Student: The target is a putative restriction endonuclease domain-containing protein from Cyanophyceae.

Target sequence: MTATLPIAHFSITDYHRMIEAGIIGDRRIELINGLLVEMSPEGVEHTYFEENLAKQLEKALAGKAYVRENKPITLADSEPEPDIAVVKLPRSQYLQHHPFAEHILLVVEVAKSSLPYDRTIKKELYAQANIPEYWLVDLQNRRVMVWRSPQGKTYQTELECNLADLLSMAAFPKLSITVASIFAD

Starting minibinder: QFGPNVILTFEEAKKLAKMFMKEEGISSDDPEDIADFLEEAIADGDSEHLNLMKFLLAIIKKYIKNQ

The predicted pose of the binder on its target:
């Protein structure tokens, strides 16, 4: 029986040293629950509709929150790069660190091939981190799943928003977008 | 699509270990010297990066064994 390398669980500071050393490179890697996870390349549809939603959120939230695209957030044992994160102002505080959970108002993942992962592993991750709201933009079924009120590894509220529905953040309930506009070409 | 841990190559492990070594004023490309450094760092027990250093050591020792 040959020895195998043990599965290592890395801390956030371990992960940052790897980045500093340049060994992550251009690979699409996230630290998830202490493990390095390589993500699939994004397709053209994912890129198009992610940008669509980010622009609408930016416009709706102008002056009220900071909209980040494909940038890290730092959690206890994870540093994912969600497609969109809506975080508290002022933006200048993020010169010192990536947003922590207490800075985050919303995380959005846009999914087609990653739908099983984003609906299970990522949802559990964001709930455990106490991120108040998580949206999963389901490109396959053209809907948005919304989770709110995190408790442990689950969210206590789940909504499904279809093309005819309005979508708003709990943090800004008076600001809405139509689900149909997310999928507009 | 979603996989387990990404495995570091020997060269990647060496590069990261050398960064730690440089911070202590040590420079060497010799895998034996790198392994010695990592063993001493692990034995000291004061490691913000203990799990990472153990992981790097395992990769370096595997390389040495296979030479």

The structures and binding effects are all predictions, so they may be mistaken.

Student: The binder's loop residue E48 grazes target T13 and D14, while L52, in its third helix, packs against target F10 and D14. Would E48→Q + L52→G outcompete the running best, our starting design?

Tutor: No, it is predicted to lose, and no reliable pose emerges. Glycine removes a hydrophobic side chain and tends to loosen helices, which makes L52→G the likelier cause, but the two mutations aren't separated.

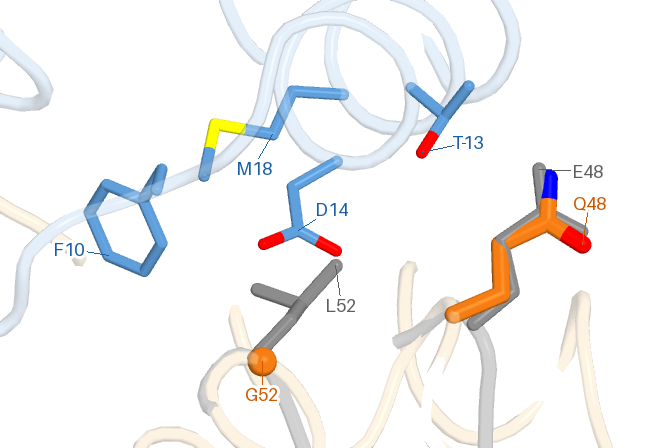
E48→Q + L52→G laid onto the earlier pose near target F10, T13, D14 and M18, with old side chains gray, new ones orange and target residues blue. Throughout, dashed lines are the polar contacts of just the one model drawn; the text goes by what most predictions agree on, which may be fewer bonds.

Student: F2, in the binder's opening loop, rests on target S114 and Y117. Where does F2→N land relative to the running best?

Tutor: On par, by prediction. Its pose is too uncertain to say what asparagine touches, and we keep the starting design.

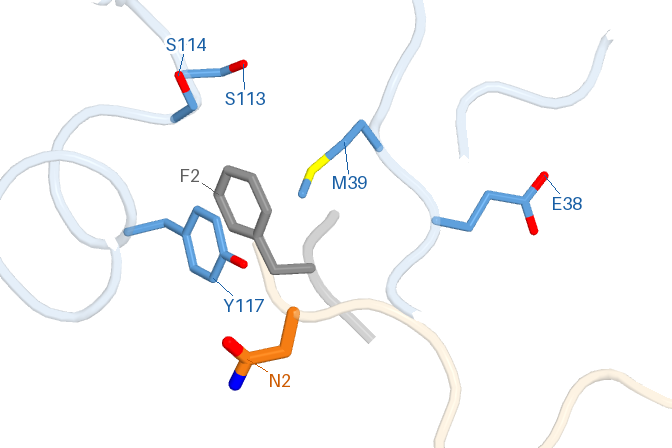
F2→N near target E38, M39, S113, S114 and Y117.

Student: P4, in the same loop, just brushes target L36. Following P4→A, how does binding compare with the running best?

Tutor: It is predicted to improve, so we keep the mutation. A4 forms a backbone-to-backbone hydrogen bond with target E38. Replacing proline frees a backbone NH and relaxes the chain's geometry, either of which might allow that bond.

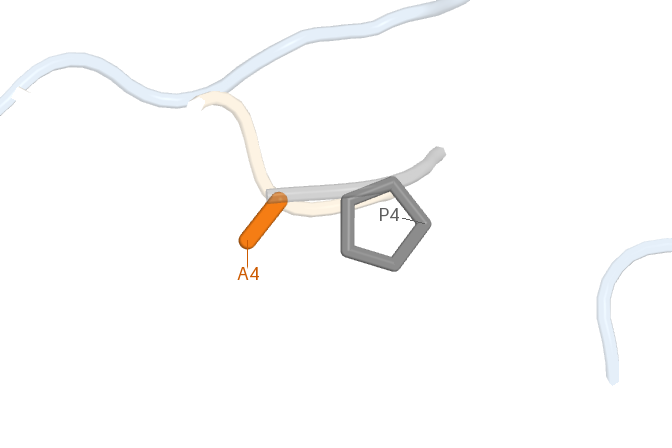
P4→A, with no target residue close enough to draw.

Student: Besides that bond from A4, the binder's first helix has E23, salt-bridged to target R17 but near the like-charged target E20. Would A4→Y + E23→D be expected to bind less well than the running best?

Tutor: Yes, weaker binding is predicted. D23 keeps the salt bridge, but Y4 loses the backbone bond and only skims target L35, L36 and V37. Binder K15 also leaves target I23. The bulky ring may displace the loop, though either mutation could be responsible.

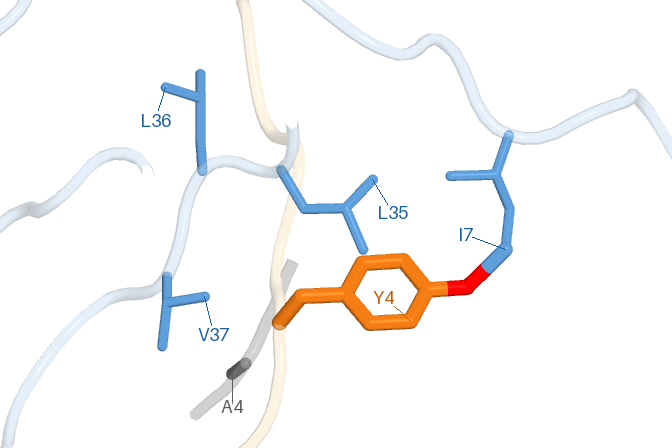
A4→Y near target I7, L35, L36 and V37.

Student: E12, in the first helix, lies against target I23. My colleague thinks E12→D is predicted to bind more poorly than the running best. Is that true?

Tutor: No, it is predicted to bind more strongly and becomes the running best. D12 has the same charge on a shorter side chain and still lies against I23, so the contacts don't explain the gain.

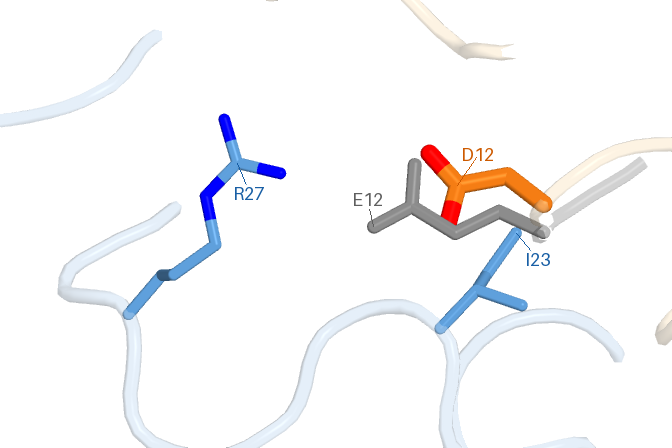
E12→D beside target I23 and R27.

Student: F55, in the third helix, covers target A8 and F10. Would F55→M outcompete the running best?

Tutor: Plausibly not; the predictions are evenly matched, so F55 stays. Methionine touches target L5 and A8, and binder F2 picks up target P116. One hydrophobic contact seems to be traded for another.

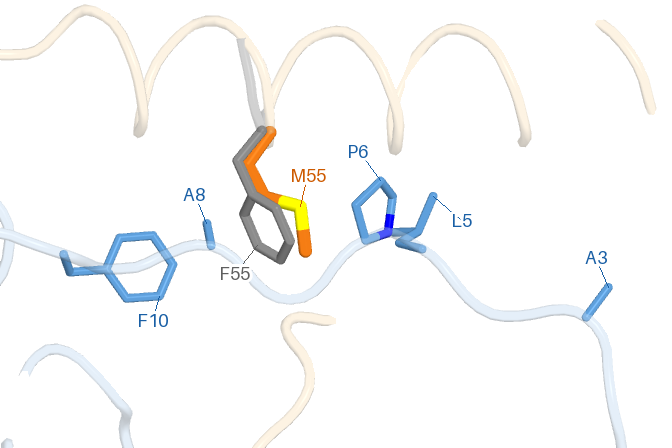
F55→M among target A3, L5, P6, A8 and F10.

Student: The binder's loop residue I7 has no lasting target contact. Where does I7→L land?

Tutor: Below the running best in the predictions. Leucine makes no lasting contact either, so the interface offers no clear explanation.

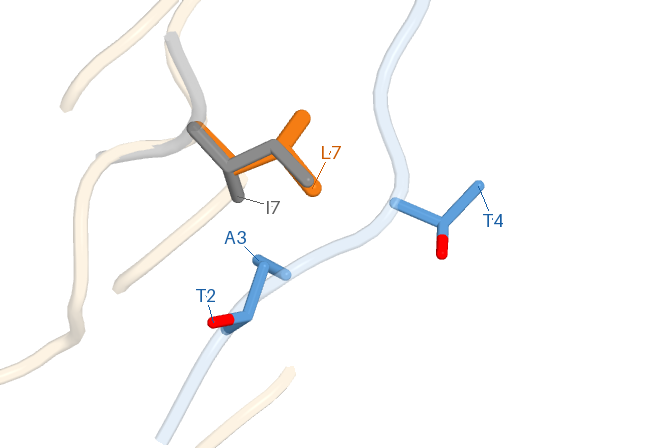
I7→L near target T2, A3 and T4.

Student: Binder F2 now only grazes target E38, S40 and S114. Following F2→N on this background, how does binding compare?

Tutor: It is predicted to be better, and we carry N2 forward. Asparagine lightly touches those residues plus M39 and Y117, while binder A58 gains contact with target P6. A small polar group may suit this spot once the ring has little to pack against. The same mutation was neutral earlier, so background seems to matter.

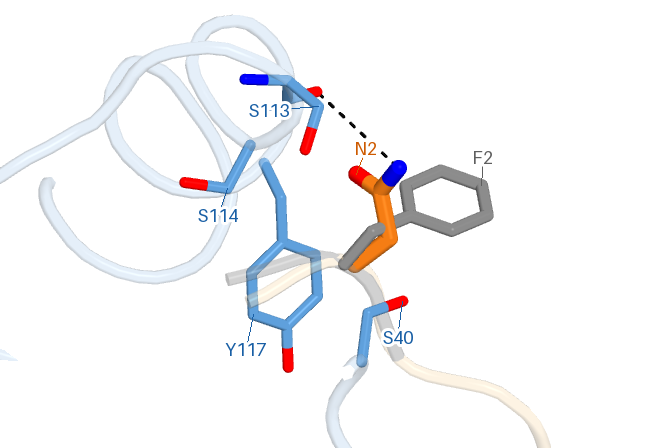
F2→N near target S40, S113, S114 and Y117.

Student: L16, in the first helix, nestles against target R17, M18 and A21. Would L16→I be expected to bind less well?

Tutor: Yes, much weaker binding is predicted. Isoleucine touches A21 and I23 but loses R17 and M18, and binder L8 loses target I23. Branching next to the backbone probably fits this site poorly, and it also suits helices less well.

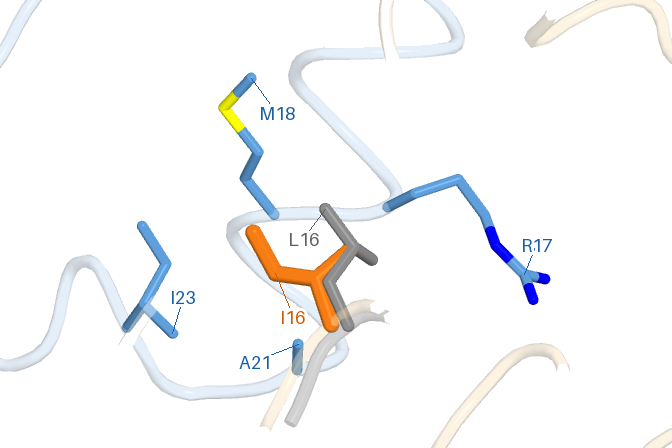
L16→I among target R17, M18, A21 and I23.

Student: Binder V6 packs against target I29, L36, V37 and E38, with a backbone hydrogen bond to L36. E40, in the second helix, has no persistent target contact. Is my colleague right that V6→D + E40→A is predicted to bind more poorly?

Tutor: No, the prediction is stronger binding, and both mutations stay. Neither new residue holds a target contact, but the pose shifts. Binder I7 now packs against target L36 and V37 and makes a backbone hydrogen bond to target R27, while A4 loses its bond to E38. The rearranged loop may sit better, though neither mutation can be credited alone.

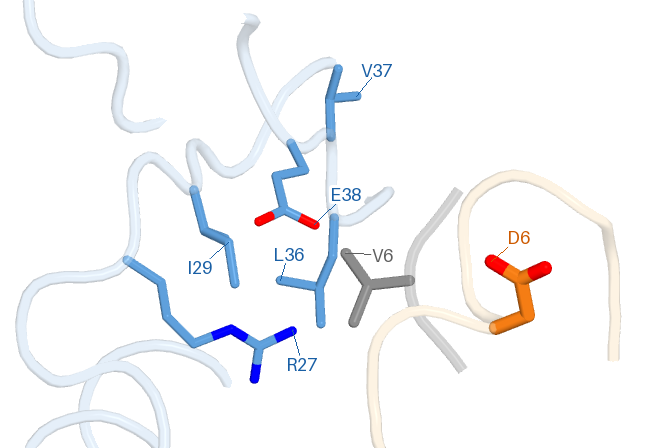
V6→D near target R27, I29, L36, V37 and E38.

Student: A58, in the third helix, makes only glancing contact with target L5. Would A58→F outcompete the running best?

Tutor: No, it is expected to lose. The ring does pack against target L5 and P6, so the contacts don't account for the loss. Extra contact alone doesn't guarantee a better prediction.

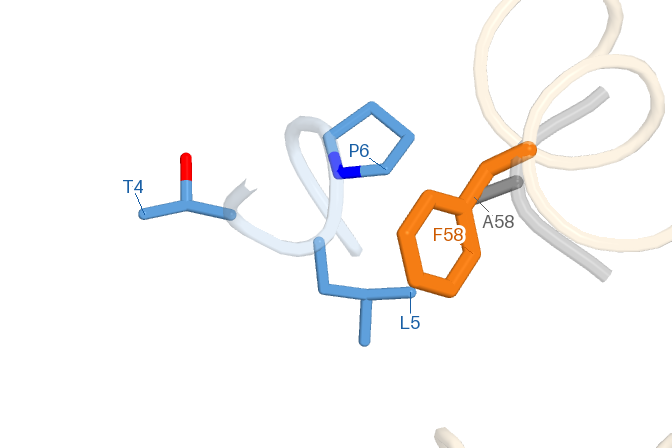
A58→F beside target T4, L5 and P6.

Student: Binder A4 now just brushes target L36. Where does A4→Q land?

Tutor: Level with the running best, as computed, so alanine stays. Glutamine only skims target L35 and L36, apparently adding little.

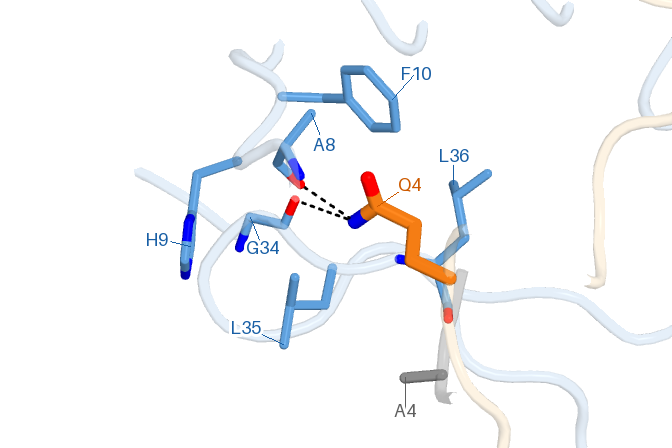
A4→Q near target A8, H9, F10, G34, L35 and L36.

Student: Binder I7 bonds through its backbone to target R27 and touches L36 and V37. Binder L8 touches target L36, and F55 covers target A8 and F10. Following I7→L + L8→F + F55→M, how does binding compare?

Tutor: It is predicted to be better, and all three go forward. F8 spreads across target M18, I23, I24, R27 and L36. L7 keeps R27 and L36, and M55 rests on F10. Binder N51 gains a hydrogen bond to the backbone of target H9 and packs against F10, while L52 reaches M18, although D12 loses a salt bridge to R27.

An aromatic ring filling a mostly hydrophobic patch is an appealing explanation, since I7→L alone lost and F55→M alone tied. But those were on earlier backgrounds, and L8→F is never isolated.

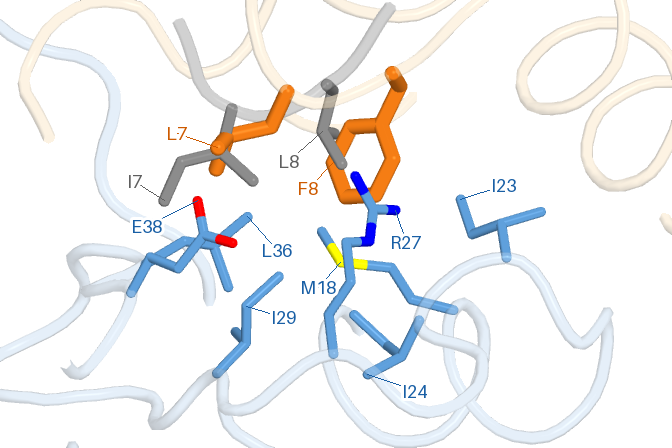
I7→L + L8→F near target M18, I23, I24, R27, I29, L36 and E38.

Student: F20, in the first helix, lies against target R17. Would F20→W be expected to bind less well than the running best?

Tutor: Yes, the predicted drop is large. Tryptophan still lies against R17, so the contacts leave this unexplained. Perhaps the larger ring crowds its neighbours.

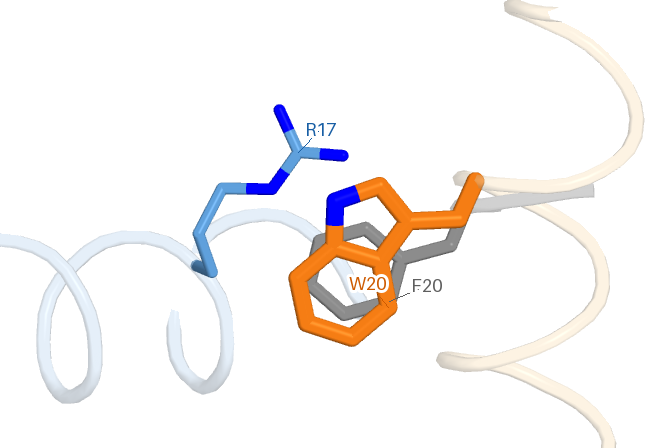
F20→W beside target R17.

Student: K15, in that helix, leans on target I23. My colleague thinks K15→G is predicted to bind more poorly. What is your view?

Tutor: The predictions side with your colleague, by a wide margin. Glycine holds no target contact, binder F8 loses target M18, and binder L16 loses target I23. Lysine's hydrocarbon stem probably helps cover this patch, and glycine may also destabilize the helix.

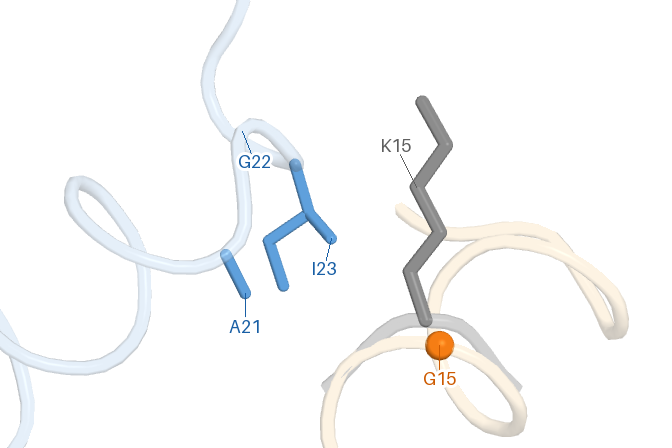
K15→G near target A21, G22 and I23.

Student: Binder L16 now touches target R17, M18, A21 and I23. Would L16→I outcompete this running best?

Tutor: No, it is predicted to lose heavily again. Isoleucine keeps the other contacts but misses R17, as it did before. That suggests the site needs leucine's shape as well as its hydrophobicity.

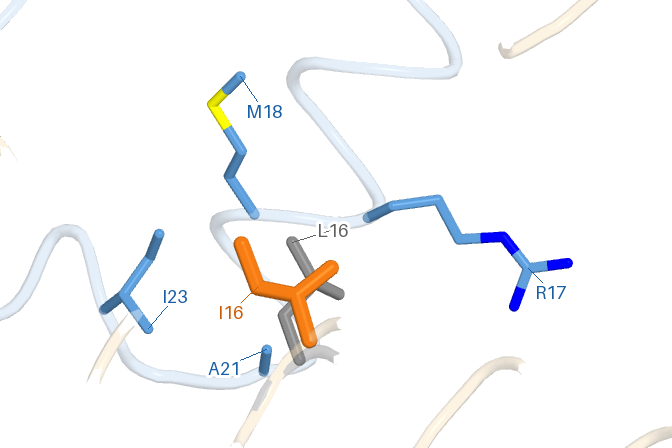
L16→I against target R17, M18, A21 and I23.

Student: M19, in the first helix, packs against target R17, E20 and A21. The binder's loop residue H49 touches target T13 and R17 and hydrogen-bonds to D14. Where does M19→S + H49→Q land?

Tutor: Far below the running best, by prediction. S19 hydrogen-bonds to R17, and Q49 touches and bonds to both T13 and D14. Yet both give up packing against R17, methionine's other contacts vanish, and binder N51 leaves target F10. The new polar bonds apparently can't replace that packing, though the loss can't be assigned to either mutation.

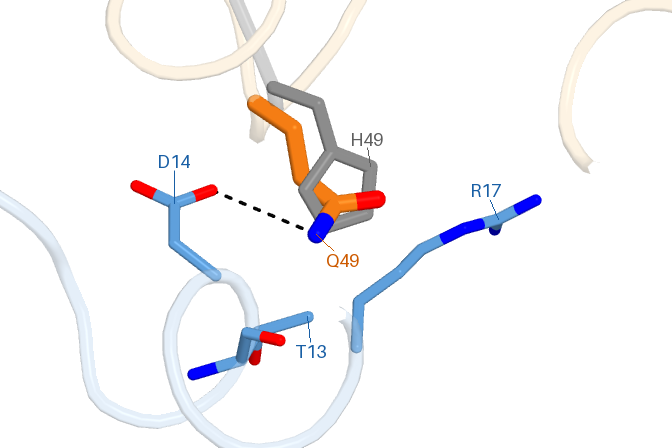
H49→Q near target T13, D14 and R17.

Student: Which design comes out best overall?

Tutor: The one carrying F2→N + P4→A + V6→D + I7→L + L8→F + E12→D + E40→A + F55→M. It is predicted to bind far better than the start, with a confidently modelled interface.

Final sequence: QNGANDLFTFEDAKKLAKMFMKEEGISSDDPEDIADFLEAAIADGDSEHLNLMKMLLAIIKKYIKNQ

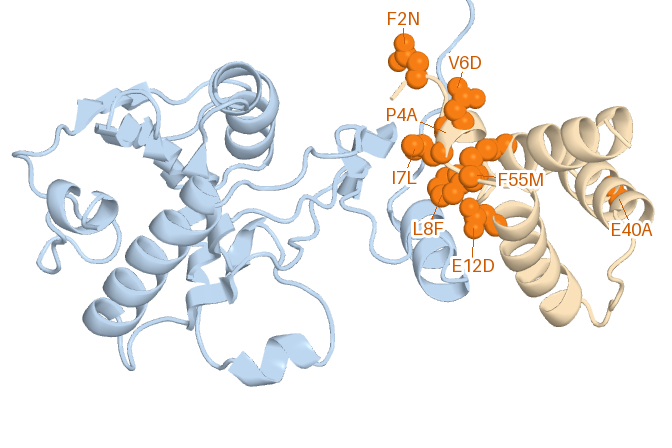
The final complex, with the target pale blue, the binder pale orange and the side chains that differ from the start as orange spheres.

Student: What does this target want from a binder?

Tutor: The predictions favor closely fitted packing over target M18, A21 and I23 and along R17. In the binder's first helix, that means leucine at 16, phenylalanine at 20 and a long side chain such as lysine at 15. Aspartate is preferred at 12, while M19 and the acidic E23 help surround target R17.

In the opening loop, the best model has an aromatic F8 reaching target M18, I23, I24 and L36, with L7 bonding through its backbone to R27. On the other side, binder H49 and N51 hydrogen-bond to target D14 and H9, and the hydrophobic L52 and M55 cover target F10.

The predictions disfavor glycine at binder position 15, isoleucine at 16, tryptophan at 20 and phenylalanine at 58. Paired mutations also argue, less directly, against stripping L52 or trading the packing of M19 and H49 for hydrogen bonds. The opening loop appears most adaptable, but its mutations need judging afresh on each background.